A design review of a minibinder against EgtD

The target, the histidine-specific methyltransferase EgtD from the PVC group: MLIGIDLQKDVSVIEAAYNDGEGVTAAFNLNMLARINRELDGNFNLNRFEHQANYNDIEHRIEITIQSLQEQTVQVGDHAIEFAAGEEILTEYSHKYTIEGFAEFAETYGFSLHHHWTDSQNYFGVLHLVVEGATS

The starting binder, 92 residues long: GSHPLFVFANSLSPEELGKALEEGKKYSDKVTKQDVIDFFKAFAKKNFKPDNPAVQKVLKELKDPNLSVDEKMQIAVEFMGKVASGEIKRGQ

The predicted pose of the binder on its target:
């Protein structure tokens, strides 16, 4: 089995990858609200929400959220949804691994790490996992 | 083979990742390095504009018959490192 993992690295590098200066990631994330408006008769005001991408040091993951900038009520069809000021909706996350930590996790499923490749900066890895007790 | 078991773990929940690992046991010796290279070619085509110079370069290198599979693997992983850092921006 071959598996690709985004590796743990400086938080500033991680957050910059999800907070691009051109706002492409933000626009993609906020587009979920526009889609709800269009498809589910929502009345989200996208100007009252902000894209956030913050690294969670406890869970070792980047968390992509949409933050309500104010107290507000949004209608979606016949449902009223209340948002507090600063309330965040988790839309996506991405775990960052160490090779060792991932290999240990895979071992609990009966795999061993046979070989791995990393880029020159150790930002990404490919792991070749084999079932324990398999012979080459 | 016909069922490339190449998984990006980063967006999976622990439960989803565990399911992917259990499913991977069925195919543990069927996935080749070339299957992974083919996946990276498809990933680059799907997630970037076709005129992106970095994407054009990596696709040319991954198709070069004079490069070994191990050399292509390293090229693919180096490309992914640049994507992971934001040096190569998705959607561009």
């Amino acid at each position: 089995m071959l598996i690709g993992i985004d590796l743990q690295k400086d938080v500033s590098v991680i957050e910059a990858a999800y907070n691009d200066g051109e706002g492409v990631t933000a626009a993609f994330n906020l587009n979920m609200l526009a889609r709800i408006n269009r498809e589910l008769d929502g009345n989200f005001n996208l100007n009252r929400f902000e894209h956030q991408a913050n690294y969670n040091d406890i869970e070792h993951r980047i968390e992509i959220t949409i933050q309500s900038l104010q107290e507000q009520t949004v209608q979606v069809g016949d449902h009223a949804i209340e948002f507090a000021a600063g309330e965040e909706i988790l839309t996506e996350y991405s775990h960052k691994y160490t090779i060792e930590g991932f290999a240990e996790f895979a071992e609990t499923y009966g795999f061993s790490l046979h070989h791995h490749w990393t880029d020159s900066q150790n930002y990404f890895g490919v792991l070749h996992l084999v079932v324990e007790g398999a012979t080459s | 083979g016909s069922h490339p078991l190449f998984v990006f773990a980063n967006s999976l929940s622990p439960e989803e990742l565990g399911k992917a690992l259990e499913e991977g046991k069925k195919y543990s010796d069927k996935v080749t390095k070339q299957d992974v290279i083919d996946f990276f070619k498809a990933f680059a085509k799907k997630n970037f504009k076709p005129d992106n110079p970095a994407v054009q370069k990596v696709l040319k290198e991954l198709k070069d018959p004079n490069l070994s599979v191990d050399e292509k693997m390293q090229i693919a992983v180096e490309f992914m490192g640049k994507v992971a850092s934001g040096e190569i921006k998705r959607g561009q």

The site centred on an edge strand of the target, running from Met1 to Asp6, with which the binder's residues 5 to 9 paired through backbone hydrogen bonds. On one side, the binder's first helix covered a hydrophobic patch formed by target Met1, Phe102, Phe105, Tyr109 and Phe111. On the other, its second and fourth helices lay against a sheet face bearing target Leu2, Trp117, Tyr123, Phe124 and Val126.

All structures and binding effects described here came from computational prediction, and none from a laboratory test. Each step made substitutions in the best binder so far, called the parent.

1. Think of glutamine 74 to serine with alanine 84 to isoleucine as a predicted downgrade to binding. Both sat in the binder's fourth helix. Ile84 kept the contact with target Tyr123 and added Phe124, but the short serine lost the hydrogen bond that glutamine had made to the backbone of target Thr118. The extra packing may not have repaid that loss. The parent was kept.

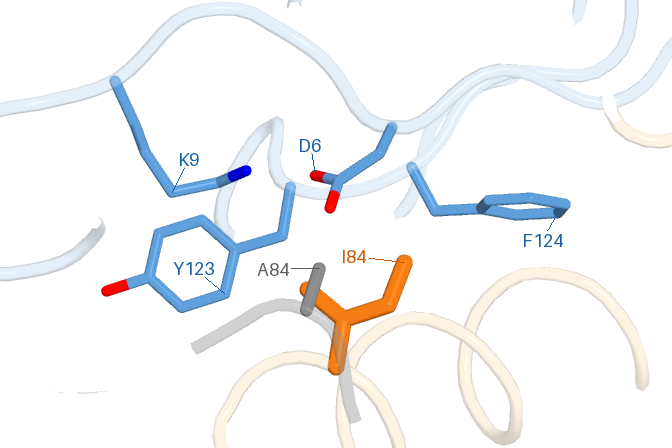
Alanine 84 to isoleucine, with the old side chain in gray, the new one in orange, and target Asp6, Lys9, Tyr123 and Phe124 in blue. These views use one predicted model apiece and draw its polar contacts as dashes; the description keeps to bonds found in a majority of the models.

2. Leucine 21 to tryptophan, with serine 28 to isoleucine, had an unfavorable computed effect on binding. In the first helix, Trp21 spread further over the hydrophobic patch, adding target Phe102, Ala106 and Leu129. However, the binder lost backbone hydrogen bonds from loop position 28 to target Met1 and from Val7 to target Leu2. Either substitution could have disturbed the fit, and neither was retained.

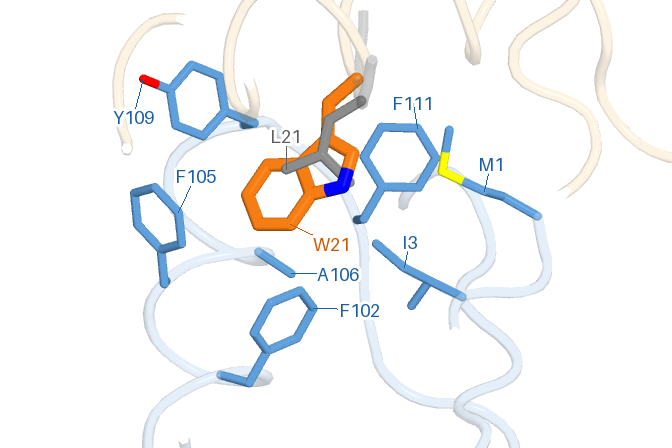
Leucine 21 to tryptophan among target Met1, Phe102, Phe105, Tyr109 and Phe111.

3. With leucine 21 to phenylalanine and glycine 91 to tyrosine, predicted binding went up. Phe21 kept leucine's partners and added target Ile3, Phe102 and Ala106, plausibly because a flat ring suited this aromatic patch. In the binder's tail, Tyr91 met target Phe28, where glycine had made no lasting contact. Either could have contributed, and the pair became part of the new parent.

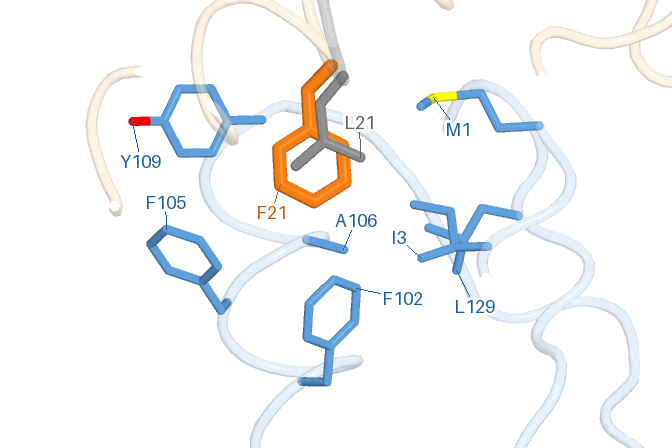
Leucine 21 to phenylalanine among target Ile3, Phe102, Phe105, Ala106 and Tyr109.

4. Phenylalanine 8 to glutamate, leucine 12 to valine and proline 14 to isoleucine made the design bind no differently in the model. On the binder's strand, Glu8 only grazed target Gly4, against which the ring had rested. Val12 lost faint loop contacts with target Tyr93, His95 and Tyr97, while Ile14 in the first helix settled onto target Phe105. Small gains and losses may have cancelled, and the parent stood.

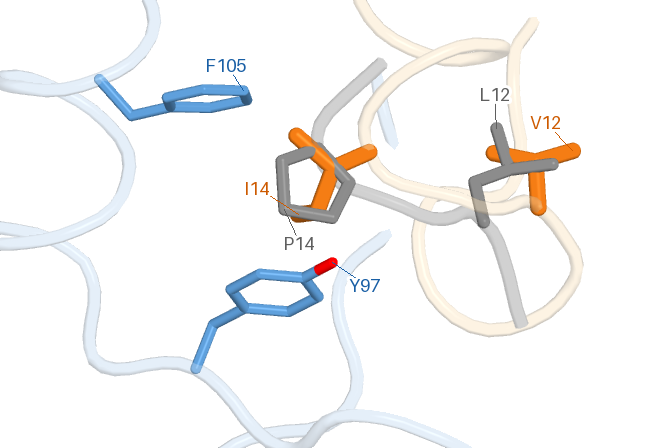
Proline 14 to isoleucine and leucine 12 to valine, with target Tyr97 and Phe105.

5. Leucine 12 to valine with tyrosine 91 to glutamate was neutral for predicted binding. Binder position 12 stayed at the fringe, brushing target His95 and Tyr97. Glu91 gave up the contact with target Phe28 at no evident cost, suggesting that the tail's ring contributed little. The parent was unchanged.

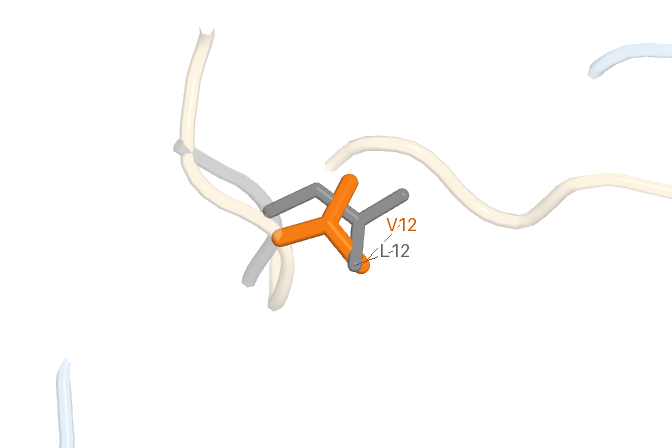
Leucine 12 to valine, with no target residue near enough to be drawn.

6. The variant with alanine 9 to glycine and aspartate 29 to glutamate seemed, by computation, to bind about as strongly as the parent. Gly9 lost the methyl group that had touched target Phe102 but kept its backbone hydrogen bond with target Gly4. In the loop after the first helix, Glu29 preserved the hydrogen bonds to target His128 and Val131. Keeping those bonds may explain the tolerance. Neither substitution was adopted.

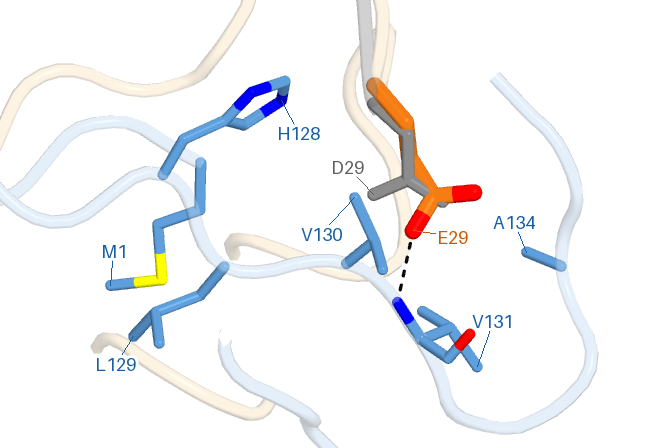
Aspartate 29 to glutamate beside target His128, Val130 and Val131.

7. Leucine 5 to methionine, lysine 45 to arginine and tyrosine 91 to glycine amounted to a neutral change in predicted binding. Like leucine, Met5 lay against target Met1 and paired with the backbone of target Leu2. Position 45, in the second helix, had no regular target partner before or after. Gly91 let go of target Phe28, again suggesting that contact was dispensable. The parent remained.

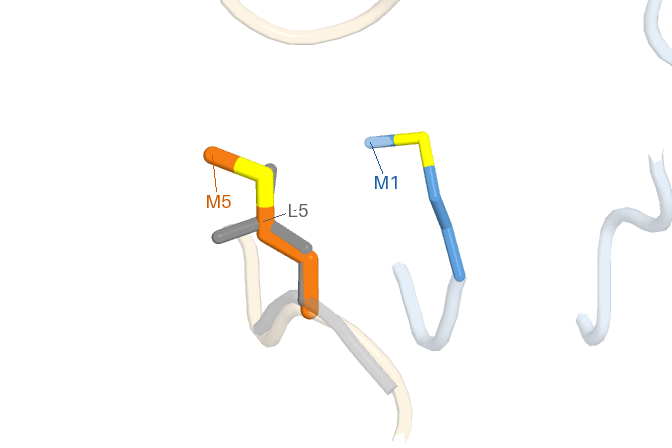
Leucine 5 to methionine beside target Met1.

8. Phenylalanine 6 to proline, with serine 11 to threonine, had a favorable modelled effect on binding. Pro6 touched target Leu2 more lightly than phenylalanine had, and Thr11 skimmed target Glu92, Tyr93 and Ser94, where serine had reached only Tyr93. These contacts did not explain the gain. Proline and threonine both restrict the backbone, so they may have steadied the binder's strand and the loop after it. Both were carried forward.

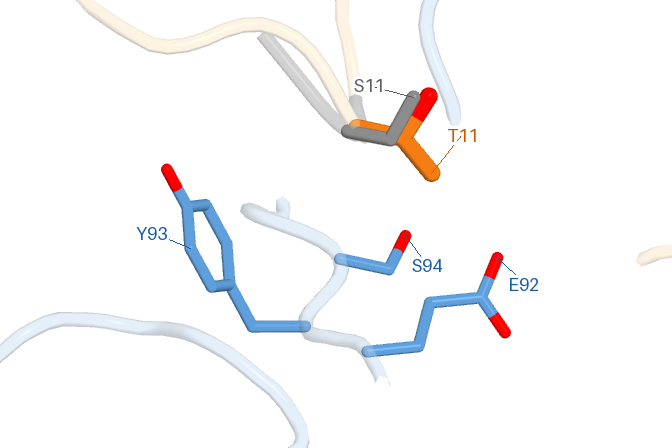
Serine 11 to threonine beside target Glu92, Tyr93 and Ser94.

9. With leucine 5 to valine and valine 77 to glutamine, predicted binding went down. From the fourth helix, Val77 had nestled among target Trp117, Thr118, Phe124, Gly125 and Val126. Glutamine gained a hydrogen bond to the target's Thr118 backbone but left Phe124, Gly125 and Val126, so a polar amide was probably a poor match for this surface. Val5 also lost its backbone pairing with target Leu2. Both were discarded.

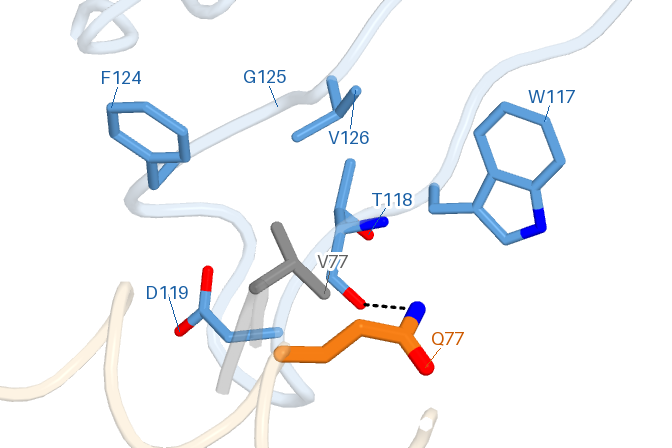
Valine 77 to glutamine with target Trp117, Thr118, Phe124 and Val126.

10. Aspartate 29 to alanine and methionine 80 to isoleucine made the design bind worse in the model. Ala29 still bonded to target His128 through its backbone, but had no side chain able to hydrogen-bond to the backbone of target Val131. That loss was a plausible cause, since glutamate had kept the bond and been tolerated. Ile80 still met target Phe124, though its branched shape may have suited the fourth helix less. The parent was kept.

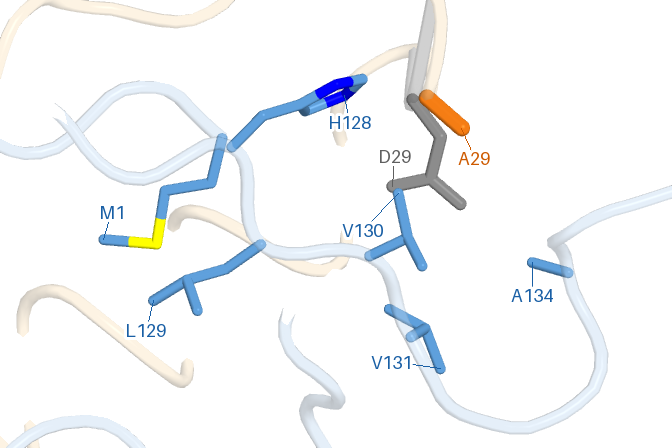
Aspartate 29 to alanine beside target His128, Val130 and Val131.

11. Valine 7 to alanine with serine 85 to asparagine was unfavorable for predicted binding. Val7 had rested against target Met1 and Ile3 while pairing with the backbone of target Leu2 and Gly4. Alanine, smaller and less inclined to form a strand, kept only a glancing contact with Gly4. Asn85 stayed on target Tyr123 as serine had, so the loosened strand was the likelier cause. Neither was retained.

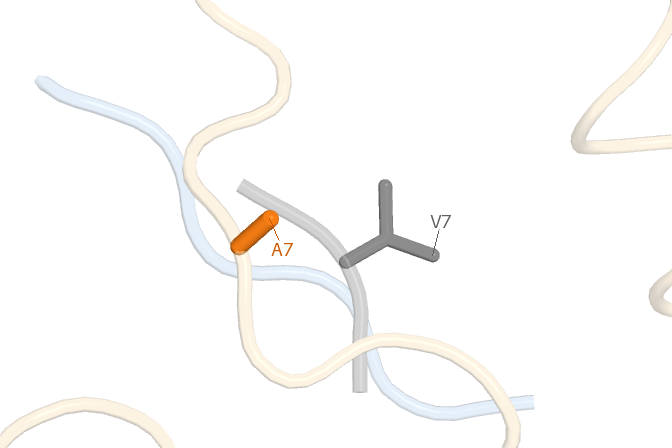
Valine 7 to alanine, with the old binder laid onto the new pose and no target residue near enough to be drawn.

12. The variant with phenylalanine 21 to leucine and tyrosine 91 to glycine appeared in the prediction to bind less strongly than the parent. Undoing step 3 took binder position 21 away from target Phe102 and Ala106, and the tail away from target Phe28. Because losing Tyr91 had been tolerated in steps 5 and 7, the smaller side chain at 21 probably mattered more. The parent stood.

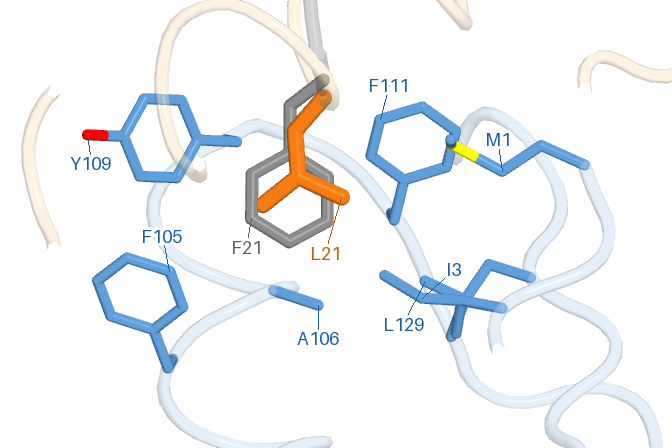
Phenylalanine 21 to leucine among target Met1, Phe105, Ala106, Tyr109 and Phe111.

13. Think of phenylalanine 21 to asparagine, valine 31 to glutamine and tyrosine 91 to leucine as a large predicted downgrade to binding. Asn21 hydrogen-bonded to the backbone of target Tyr109 but abandoned most of the hydrophobic patch. Gln31, in a loop, lost target Leu2 and His128, while Leu91 traded target Phe28 for Val24. The whole binder shifted, and its strand came unpaired from target Leu2. Polar amides at two hydrophobic positions probably undermined the fit. The variant was dropped.

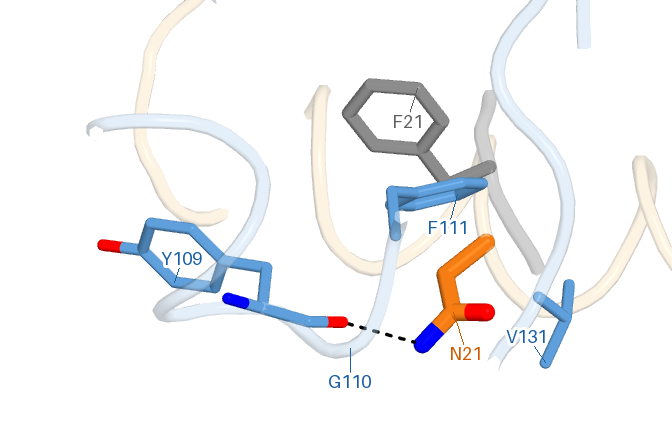
Phenylalanine 21 to asparagine near target Tyr109, Phe111 and Val131, with the old binder laid onto the new pose.

14. For phenylalanine 8 to leucine with leucine 17 to valine, the computed effect on binding was unfavorable. Leu8 exchanged target Gly4 for Phe124, and Val17 still reached target Phe102 and Phe105. Further off, binder Asp29 lost its hold on target His128 and Val130. The local contacts gave no clear cause, though valine, shorter and less suited to a helix, may have seated the first helix differently. The parent remained.

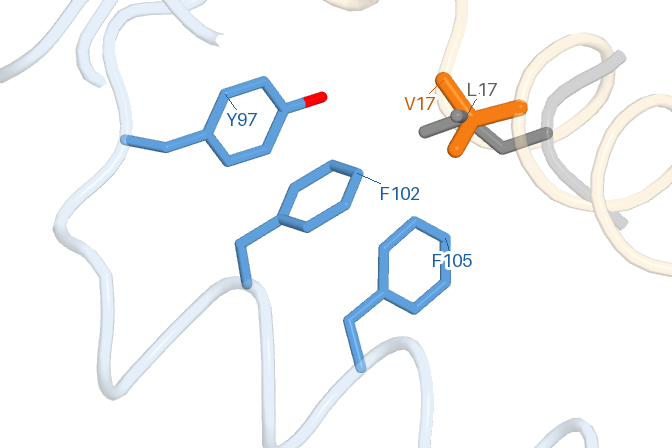
Leucine 17 to valine beside target Tyr97, Phe102 and Phe105.

15. With phenylalanine 8 to tryptophan, asparagine 10 to leucine and lysine 25 to asparagine, predicted binding fell. Trp8 left target Gly4 and found no lasting partner. Leu10 could not reproduce the amide's hydrogen bonds to the backbones of target Asp6 and His95, and merely rested on Asp6. In the first helix, the shorter Asn25 lost lysine's bond to the backbone of target Tyr109. Any of these losses could have mattered, and the parent was kept.

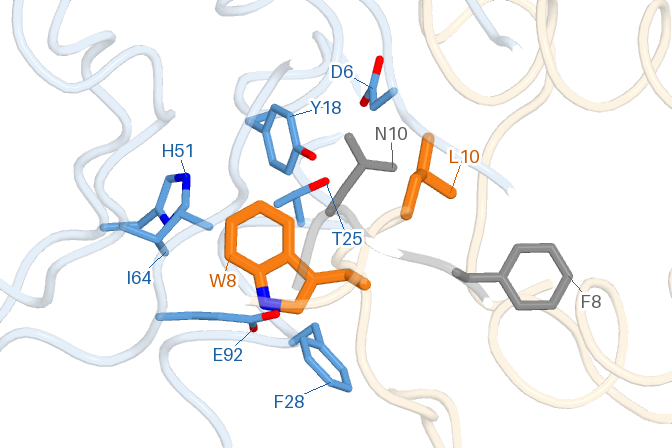
Asparagine 10 to leucine and phenylalanine 8 to tryptophan, with target Asp6, Tyr18, Phe28 and Glu92 and the old binder laid onto the new pose.

16. Proline 53 to lysine, glutamate 78 to aspartate and lysine 89 to leucine made the design bind better in the model. In the fourth helix, Glu78 had hydrogen-bonded to target Ser120 but held its negative charge close to target Asp119. The shorter aspartate drew back from both, possibly easing repulsion. In the tail, Leu89 stayed against target Asp20 and Glu22 without lysine's salt bridge to Glu22. Position 53, in the third helix, remained off the interface. No single cause was isolated, and all three entered the parent.

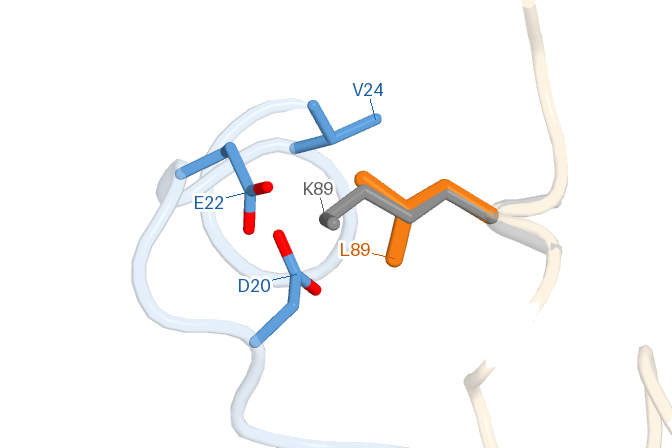
Lysine 89 to leucine beside target Asp20, Glu22 and Val24.

17. Phenylalanine 8 to glutamine, proline 14 to valine and tyrosine 91 to histidine were together neutral for predicted binding. Gln8 only brushed target Gly4 and Phe124, Val14 sat closer to target Phe105 than proline had, and His91 kept a ring against target Phe28. The binder's backbone bonds to target Leu2 disappeared without a net penalty, suggesting that this end of the pairing had some slack. The parent was unchanged.

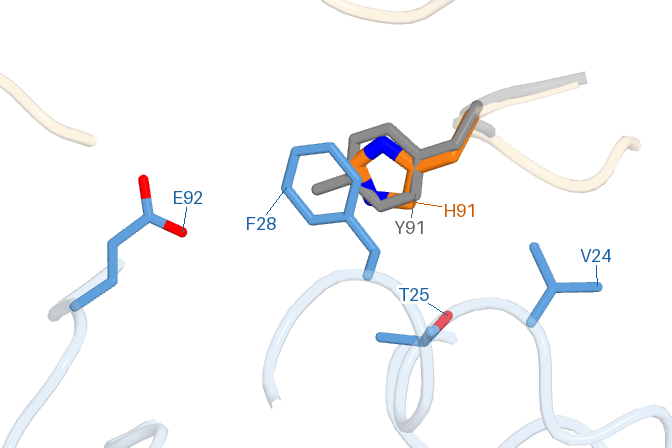
Tyrosine 91 to histidine with target Val24, Thr25, Phe28 and Glu92.

18. The variant with leucine 5 to threonine, phenylalanine 21 to methionine and valine 31 to isoleucine seemed, as modelled, to bind about as strongly as the parent. Met21 lost target Phe102 and Phe105 but kept the rest of the patch and added Leu129, so a long, flexible hydrophobic chain could apparently stand in for the ring. Ile31 preserved valine's contacts with target Leu2 and His128, while Thr5 came away from target Met1 and Leu2. None was adopted.

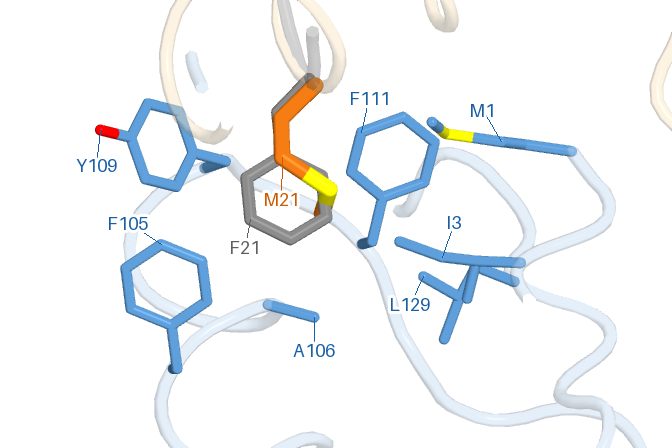
Phenylalanine 21 to methionine among target Met1, Ala106, Tyr109, Phe111 and Leu129.

19. Methionine 80 to leucine with serine 85 to proline amounted to a large downgrade in predicted binding. Leu80 still met target Phe124, whereas Pro85 only grazed target Tyr123 and Asp6. Proline lacks the backbone hydrogen that a helix uses for bonding, so it may have distorted the end of the fourth helix, though leucine's part was not separated. The binder's pairing with target Leu2 was also lost, but the contacts alone did not explain so large a drop. The parent was kept.

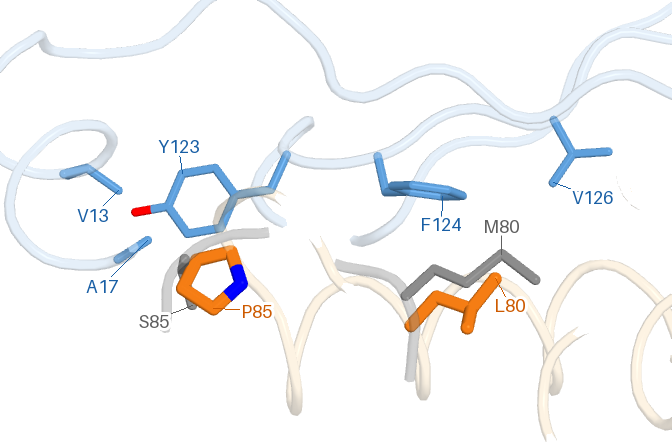
Serine 85 to proline and methionine 80 to leucine, with target Tyr123, Phe124 and Val126.

The best design overall came from step 16: GSHPLPVFANTLSPEELGKAFEEGKKYSDKVTKQDVIDFFKAFAKKNFKPDNKAVQKVLKELKDPNLSVDEKMQIAVDFMGKVASGEILRYQ

It differed from the start by Pro6, Thr11, Phe21, Lys53, Asp78, Leu89 and Tyr91. It was predicted to bind far better than the starting binder, and its interface was modelled with confidence.

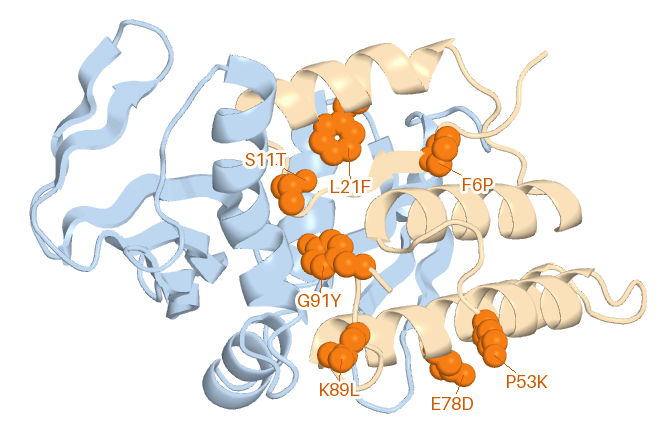
The whole final complex, with the target in pale blue, the binder in pale orange, and the side chains that differ from the start as orange spheres.

The predictions favored a binder that paired with the target's edge strand and covered the hydrophobic surfaces on both sides of it. Since substitutions always came in groups, the preferences at single positions remained inferences. Along the strand, they pointed to a strand-forming valine at binder position 7, backbone bonds to target Gly4, and an amide at position 10 to reach the backbones of target Asp6 and His95. Over the aromatic patch, they favored leucine at 17 and phenylalanine or methionine at 21, bordered by a long lysine at 25 and an acidic residue at 29 that bonded to the target's backbone. On the opposite face, they favored valine or isoleucine at binder position 31 and a compact hydrophobic residue at 77, in a regular helix that kept Gln74, Met80 and Ser85. Binder positions 12, 14 and 91 looked permissive, and position 8 tolerated polar replacements.

The predictions argued against polar amides at binder positions 21, 31 and 77, a trimmed side chain at 7 or 29, proline at 85, and possibly a long acidic side chain crowding target Asp119. Added bulk was no guarantee of improvement: the variants carrying Trp21 or Ile84 gained packing, lost hydrogen bonds elsewhere, and were predicted to bind less well.